A proline flanked by two more prolines marks this site on an ABM domain-containing protein from Actinomycetes. Its loop follows a short helix, with strands nearby. The binder is an antibody Fv.

Target sequence: MTVIVAGHLTMAPDDREEFLRGHRHIVEESRKAPGCVDLSISPDPLDPGRVNIFEHWESPQTLDDWRSVAPPPKCDVQINDGSMYKHDVAKSGPPFDA

Starting design: VH: QVQLVQSGAEVKKPGSSVKVSCKASGGFSSKDAVSWVRQAPGQGLEWMGWIKIKDGETNYAQKFQGRVIITADESSNTAYMELNSLKSEDTAVYYCAKGKAYDSYWYPYYFLGGFDIWGQGTMVTVSS VL: DIVLTQTPLSLPVSLGDQASISCRSSQSLSSDGKIKVMHWYLQKPGQSPKLLIYKVFHRASGVPDRFSGSGSGTDFTLKISRVEAEDLGVYFCSQSDQEGFTTFGAGTKLELK

Co-folded model of the target and the binder:
Amino acid sequence: MTVIVAGHLTMAPDDREEFLRGHRHIVEESRKAPGCVDLSISPDPLDPGRVNIFEHWESPQTLDDWRSVAPPPKCDVQINDGSMYKHDVAKSGPPFDA
Amino acid sequence: QVQLVQSGAEVKKPGSSVKVSCKASGGFSSKDAVSWVRQAPGQGLEWMGWIKIKDGETNYAQKFQGRVIITADESSNTAYMELNSLKSEDTAVYYCAKGKAYDSYWYPYYFLGGFDIWGQGTMVTVSS
Amino acid sequence: DIVLTQTPLSLPVSLGDQASISCRSSQSLSSDGKIKVMHWYLQKPGQSPKLLIYKVFHRASGVPDRFSGSGSGTDFTLKISRVEAEDLGVYFCSQSDQEGFTTFGAGTKLELK
């Protein structure tokens, strides 16, 4: 059963670029990790202090295995707020029904 | 470079208490956590508990629950470990060690990165 | 409760040898939906422990690349490609859970033959 971890974090607008730079290596290494289908950490187009996070893993086990060995960020940015959830995926398919 | 400097050696009688200090020469960050680890003579390492500097939250190993109190004083950049009701088997070197504490709710990719800075150790001898 | 079993307890070497130290955990790092992390420390005689490897693979700052960590599940290894005199001492593995509760292995003494 695949899982999605998705949501956002907020920080001072002046700190967002440092946050993104400090997580670049994590995006690169996560995408190489066994069972990672996709992972992105992106600036929000409307809120300058917001970063959106999307992770897609083949199973909860592959996610947990990666989290036990994942490298830390290369920054010390204060996170002011956030909303992050893990979703168990009931079905996956094309974005439009045939 | 940050250093952790601990208080000096102590000799205690059974039933008494000891309070060991641990001062961060460059100060603590709000993201720091301080653990206390002891090592009896000729033995391995034993984790006692830790404190998060940001909010003072503590967790203690079950063996020490009820006997150990870990605190921090932001104004003096000092963490403390108090061990009560001392017994001869509490004779050990007591270390403070620092690592990062991350709020996993706000920082979902982080876990503790280990104890990267250690104090010099404080010998506590409990003898009658 | 997590038990970490290190082998060997004593590892005699000559300088320049390759050395390998094993740590076996009673539980997988990601069992029961909770995450645990594995680290390695070196304690030289009369000194405090120093962090060598964190989260199985990552060398701490200033640690030479002759040290490498590997492993998964319950079995973990620290390797030293060419032992130098400053590498002698006692090596400890450790495991921490998400709340910071930490367990140490009994240690492996790396010593000259």
């Amino acid at each position: 059963m695949t899982v999605i971890v998705a949501g956002h974090l907020t920080m001072a607008p002046d700190d967002r670029e440092e946050f993104l730079r400090g997580h670049r290596h994590i995006v690169e290494e996560s995408r190489k990790a066994p069972g990672c289908v996709d992972l992105s950490i992106s600036p929000d187009p409307l809120d300058p202090g917001r970063v959106n996070i999307f992770e897609h893993w083949e199973s909860p086990q592959t996610l947990d295995d990666w989290r036990s060995v994942a490298p830390p960020p290369k920054c010390d940015v204060q996170i002011n707020d956030g909303s992050m959830y893990k979703h168990d995926v009931a079905k996956s398919g094309p974005p439009f029904d045939a | 470079q940050v250093q952790l400097v601990q208080s000096g050696a102590e000799v205690k009688k059974p039933g008494s208490s000891v309070k060991v200090s641990c001062k961060a020469s460059g100060g603590f960050s709000s993201k720091d956590a301080v653990s206390w680890v002891r090592q009896a003579p000729g033995q391995g390492l034993e984790w006692m508990g830790w404190i998060k500097i940001k909010d003072g939250e503590t967790n203690y190993a079950q063996k020490f629950q009820g006997r150990v109190i870990i605190t921090a004083d932001e104004s003096s950049n000092t963490a403390y470990m108090e061990l009560n009701s001392l017994k001869s088997e509490d004779t050990a070197v007591y270390y403070c060690a620092k690592g990062k504490a991350y709020d996993s709710y706000w920082y979902p990719y982080y876990f503790l990165g280990g104890f990267d800075i250690w104090g010099q150790g404080t010998m506590v001898t409990v003898s009658s | 409760d997590i038990v970490l079993t290190q082998t060997p307890l004593s590892l005699p070497v000559s300088l320049g040898d390759q050395a390998s130290i094993s740590c076996r955990s009673s539980q997988s790092l990601s069992s029961d939906g909770k995450i645990k992390v594995m680290h390695w420390y070196l304690q030289k005689p009369g000194q405090s422990p120093k962090l060598l490897i964190y989260k199985v693979f990552h060398r701490a700052s200033g640690v030479p690349d002759r040290f490498s960590g590997s492993g998964s599940g319950t079995d973990f290894t620290l390797k030293i490609s060419r032992v130098e005199a400053e590498d002698l001492g006692v090596y400890f593995c450790s495991q921490s859970d998400q709340e910071g509760f930490t367990t140490f292995g009994a240690g492996t003494k790396l010593e000259l033959k």

The structures here are models, so every effect on binding is a prediction, not a measurement. Numbering runs sequentially along each chain. Binder residues are marked heavy or light, and unmarked ones, such as that proline, P72, belong to the target. Each variant is built on the best design so far and compared with it.

What happens with light K to Y at position 55 and H to Q at position 58?

Result: Predicted affinity falls. In CDR-L2, light K55 and H58 hydrogen-bond to the backbone of A70 and V69, respectively. Their replacements only rest against A70 and P72, and the pose shifts. Losing those polar anchors is a plausible cost.

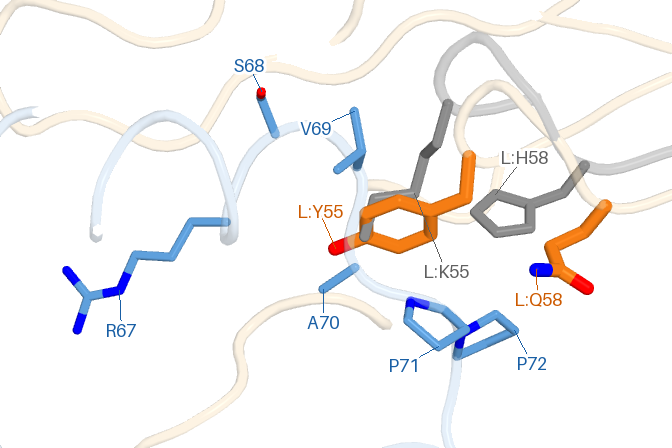
Light K55Y and H58Q beside target R67 to P72, with old side chains gray, new ones orange and target residues blue. Dashes in these pictures mark polar contacts in a single prediction; the text follows the consensus of the predictions, so the two can differ.

How about light V to Y at position 37, K to M at position 55 and F to T at position 57?

Result: The variant ranks far lower. The original residues lie along S68, V69 and A70. No reliable pose emerges afterward, so contacts cannot show which mutation is responsible.

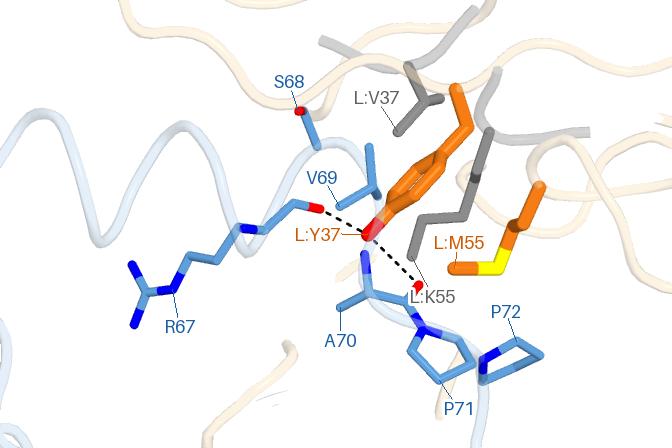
Light K55M and V37Y near target R67 to P72.

What comes of heavy K to W at position 31 and Y to S at position 107?

Result: The rank is about the same. Heavy K31 gives up a salt bridge to D76 and a hydrogen bond to the V77 backbone, while tryptophan only grazes Q78 and I79 in a shifted pose. Heavy position 107 has no lasting contact either way. The salt bridge appears dispensable, and the starting design stays.

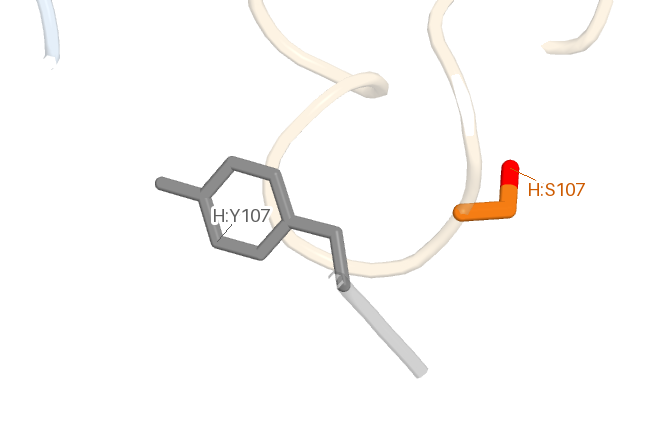
Heavy Y107S, with the old binder laid onto the new pose and no target residue near enough to draw.

What if the light chain takes I to V at position 35 and V to T at position 37?

Result: Predicted affinity rises, and both mutations are kept. In CDR-L1, the smaller light V35 still sits against D64, R67 and S68. Light T37 keeps valine's shape and its contact with S68, but adds a hydroxyl and a hydrogen bond to that residue's backbone, a likely benefit. Heavy W106 also gains contact with L9.

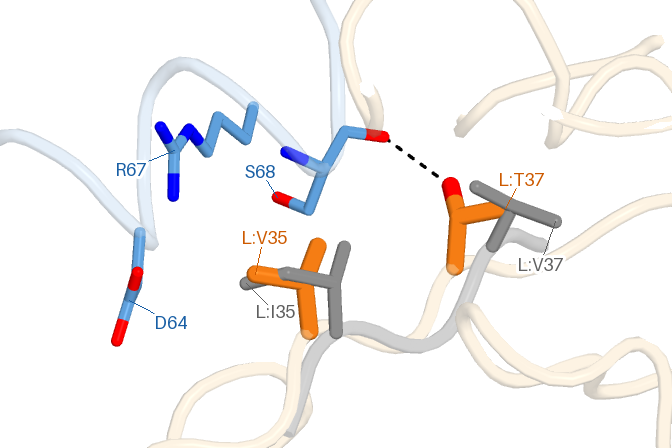
Light I35V and V37T beside target D64, R67 and S68.

How do heavy A to V at position 33, Y to I at position 105 and G to L at position 113 fare?

Result: The calculation favors them, and all are carried forward. In CDR-H3, heavy I105 keeps the tyrosine's contacts with D81 and G82 but trades I79 for M84. Heavy L113 reaches P72, which glycine did not, while heavy V33 makes no steady contact. New nonpolar packing may explain the gain.

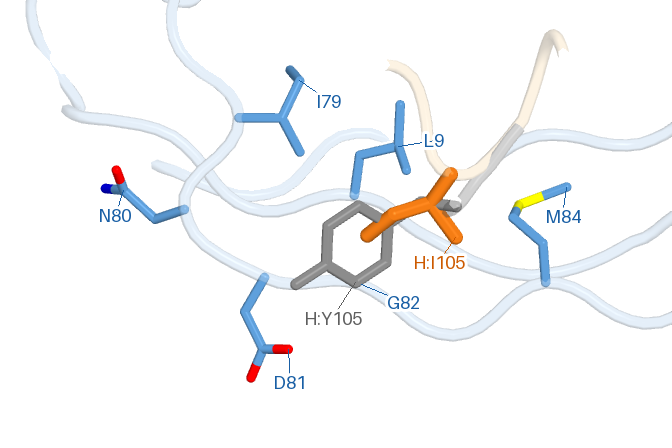
Heavy Y105I among target L9, I79, N80, D81, G82 and M84.

What about heavy I to N at position 105 and L to R at position 113, with light F to M at position 57?

Result: This variant ranks lower. Heavy N105 lets go of D81, G82 and M84, whereas heavy R113 and light M57 keep their predecessors' contacts with P72 and V69. A small polar amide probably suits the patch around M84 poorly.

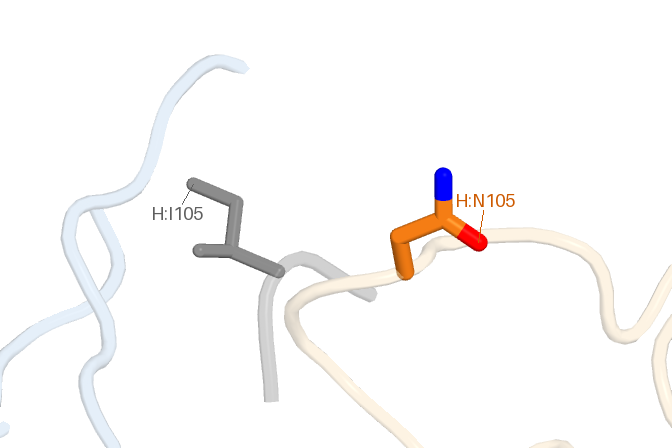
Heavy I105N, with the old binder laid onto the new pose and no target residue close enough to show.

What follows from heavy Y to Q at position 109, with light S to N at position 30 and V to E at position 35?

Result: Predicted affinity falls sharply. Light E35 retains R67 but loses D64 and S68, perhaps because its charge is repelled by the acidic D64. Light N30 hydrogen-bonds to D64, D65 and S68 but drops serine's bond to Q61. Heavy position 109 only brushes R67, before and after.

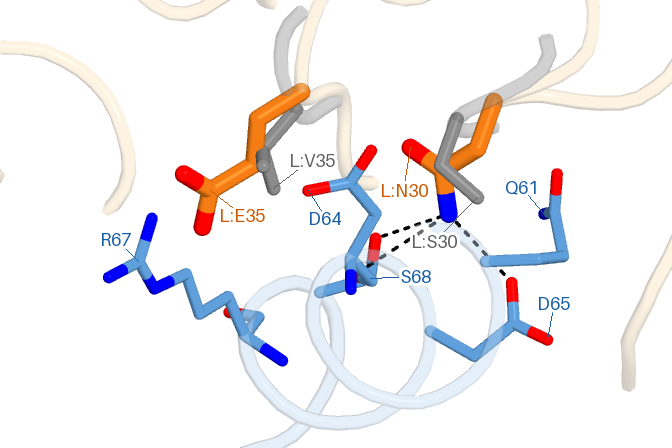
Light S30N and V35E beside target Q61, D64, D65, R67 and S68.

What is the effect of heavy L to F at position 113, with light V to I at position 35 and T to V at position 37?

Result: The combination is predicted to impair binding. Heavy F113 still meets P72, and light I35 touches the same residues as valine. Light V37 lacks the hydroxyl, loses the bond to the S68 backbone and hardly reaches that residue, which supports a role for threonine.

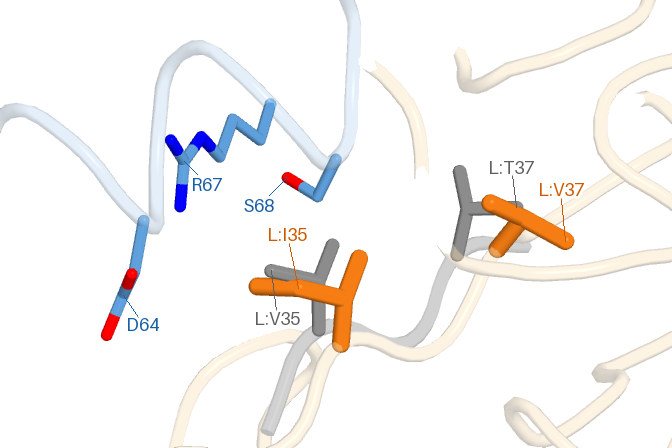
Light V35I and T37V next to target D64, R67 and S68.

How does the design respond to heavy A to S at position 101, with light K to R at position 36 and Y to F at position 54?

Result: It ranks higher, and these mutations are kept. Light F54, in the framework, settles against P72, which tyrosine only skimmed; aromatic rings often pair well with proline. The backbone of light R36 now hydrogen-bonds to S68, and light S30 gains bonds to S68 and the D64 backbone. Heavy S101 has no steady contact, and heavy K31 loses its salt bridge. No single mutation can be credited.

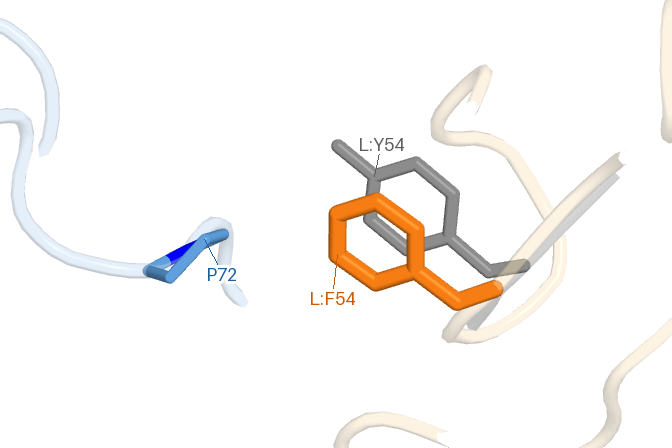
Light Y54F beside target P72.

What happens with heavy K to H at position 31, plus light S to N at position 30 and K to N at position 55?

Result: The calculation disfavors this set. Light N55 still bonds to the A70 backbone but, being shorter than lysine, misses that of R67. Light N30 loses the bond to Q61 and the packing against D65. Heavy position 31 remains marginal at Q78, so the light-chain losses seem the likelier cause.

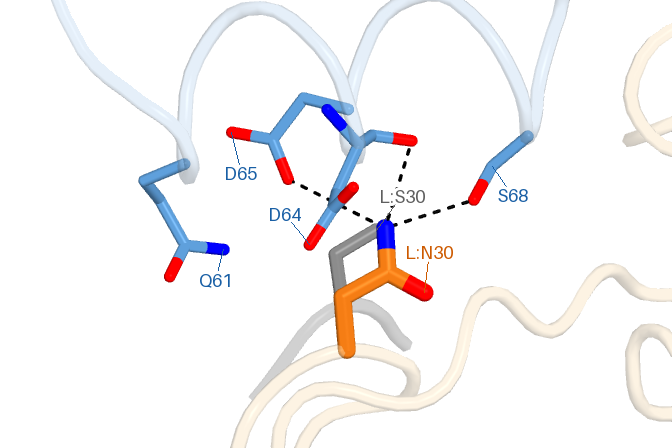
Light S30N near target Q61, D64, D65 and S68.

How about heavy Y to L at position 102, with light R to N at position 36 and F to D at position 54?

Result: Predicted affinity falls. Heavy L102 preserves contact with P73, but light D54 scarcely reaches P72, and a carboxylate is a poor match for a proline ring. Light N36 loses the bond to S68, and light S30 loses its bonds to S68 and the D64 backbone.

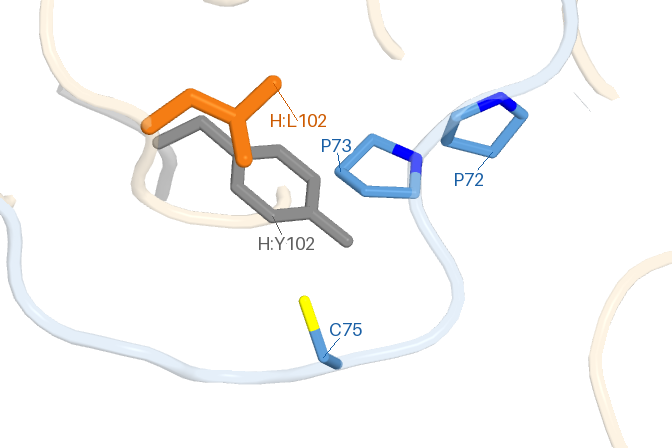
Heavy Y102L beside target P72, P73 and C75.

What if the light chain takes V to P at position 35 and H to N at position 58?

Result: The variant ranks much lower. Light P35 keeps R67 but loses D64. Light N58 still bonds to the V69 backbone, without histidine's ring contact with P71. Light S30 again sheds bonds to D64 and S68, perhaps because proline reshapes CDR-L1.

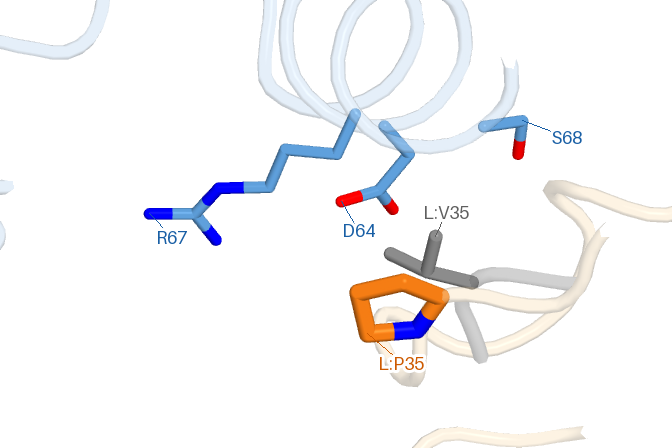
Light V35P near target D64, R67 and S68.

What comes of heavy Y to F at position 107 and light K to L at position 55?

Result: This pair is predicted to impair binding severely. Light L55 still lies against V69 but has no amino group to bond with the R67 and A70 backbones, the probable main cost. Light S30 also loosens from D64, D65 and S68. Heavy F107 merely grazes R67.

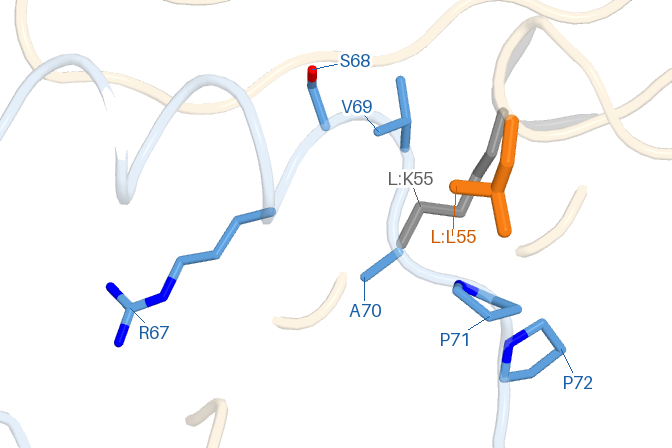
Light K55L alongside target R67 to P72.

How do light S to L at position 30 and H to D at position 58 fare?

Result: Predicted affinity drops steeply. Light L30 touches D64 and D65 but forms none of serine's hydrogen bonds, leaving a greasy group beside acidic ones. Light D58 nearly disengages from V69 and P71; a carboxylate cannot donate a hydrogen bond to a backbone carbonyl. Either loss could matter.

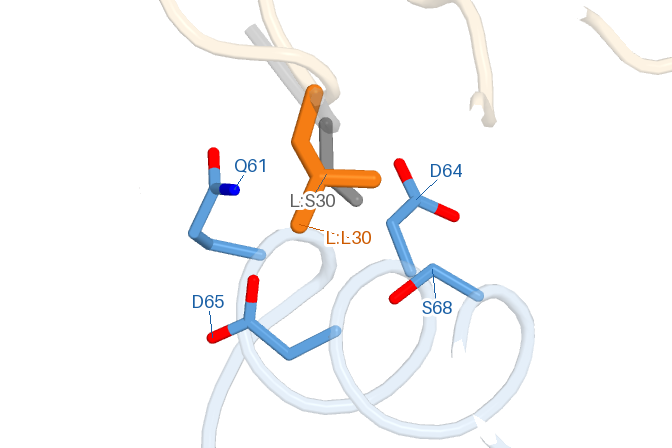
Light S30L among target Q61, D64, D65 and S68.

What about heavy Y to G at position 109 and light K to R at position 55?

Result: The pair ranks lower. Light R55 keeps the positive charge and the bond to the A70 backbone, but misses R67, and light S30 and R36 lose their bonds to S68. Heavy position 109 has no steady contact either way. Lysine's geometry may matter beyond its charge.

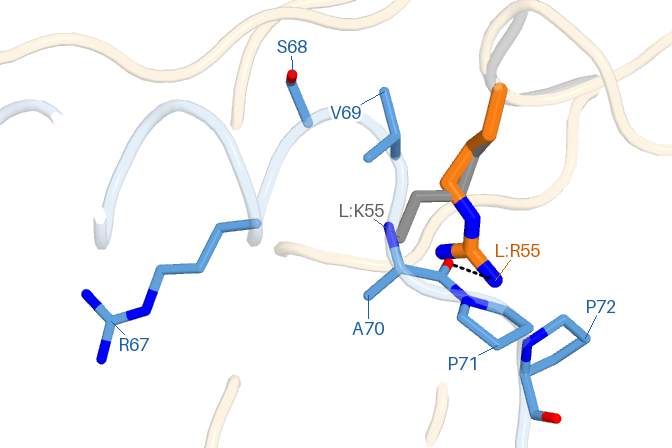
Light K55R next to target R67 to P72.

What is the effect of heavy I to Y at position 105, Y to D at position 109 and L to F at position 113?

Result: Predicted affinity is essentially unchanged, and the mutations are not kept. Heavy Y105 only skims L9 and M84, where isoleucine rested on G82 and M84. Heavy F113 engages P72 more fully than leucine, possibly compensating. Heavy D109 makes no lasting contact.

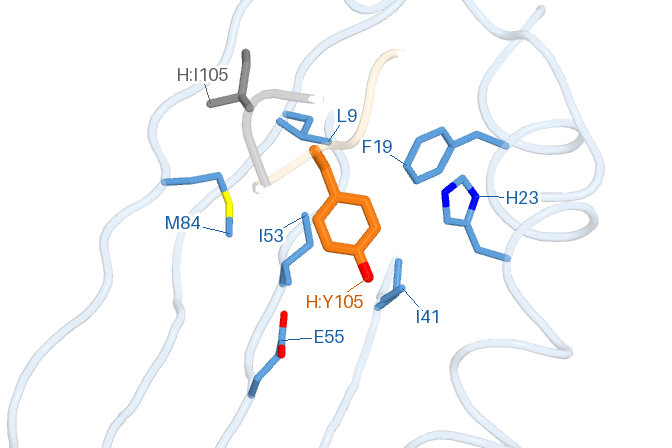
Heavy I105Y, with the old binder laid onto the new pose, near target L9, F19, H23, I41, I53, E55 and M84.

The best design overall carries heavy A33V, A101S, Y105I and G113L, with light I35V, K36R, V37T and Y54F. It ranks far higher than the start, and its interface is predicted with confidence.

Final design: VH: QVQLVQSGAEVKKPGSSVKVSCKASGGFSSKDVVSWVRQAPGQGLEWMGWIKIKDGETNYAQKFQGRVIITADESSNTAYMELNSLKSEDTAVYYCAKGKSYDSIWYPYYFLLGFDIWGQGTMVTVSS VL: DIVLTQTPLSLPVSLGDQASISCRSSQSLSSDGKVRTMHWYLQKPGQSPKLLIFKVFHRASGVPDRFSGSGSGTDFTLKISRVEAEDLGVYFCSQSDQEGFTTFGAGTKLELK

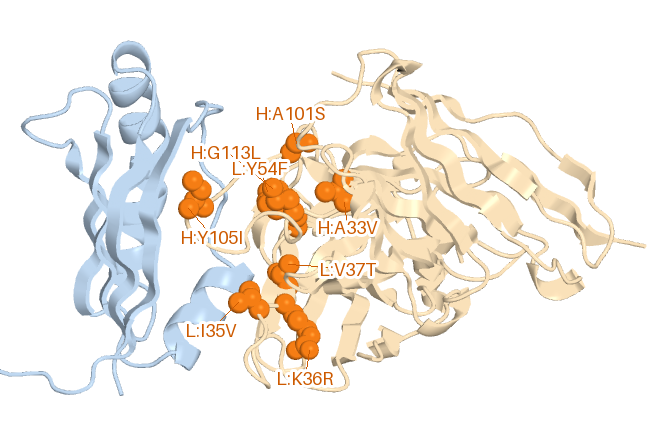
The final complex, with the target pale blue, the binder pale orange and side chains that differ from the start as orange spheres.

What does this target want from a binder?

The predictions favor polar anchors along the helix and the start of the proline loop, although mutations tested together leave individual roles inferred. These are serine at light 30 for Q61, D64, D65 and S68, threonine at light 37 for the S68 backbone, lysine at light 55 for the R67 and A70 backbones, and histidine at light 58 for V69 and P71.

Around them, the calculation favors nonpolar packing: valine at light 35 against D64 and R67, phenylalanine at light 54 against P72, and a hydrophobic residue at heavy 105 near M84. Light V56 and F57 cover V69, and heavy Y102 meets P73. Heavy W106, never mutated, nestles among H23, I41, I53 and M84 and hydrogen-bonds to E55.

The predictions argue against replacing light K55, even with arginine, and against acidic residues at light 35, 54 or 58, proline at light 35, leucine or asparagine at light 30, and asparagine at heavy 105.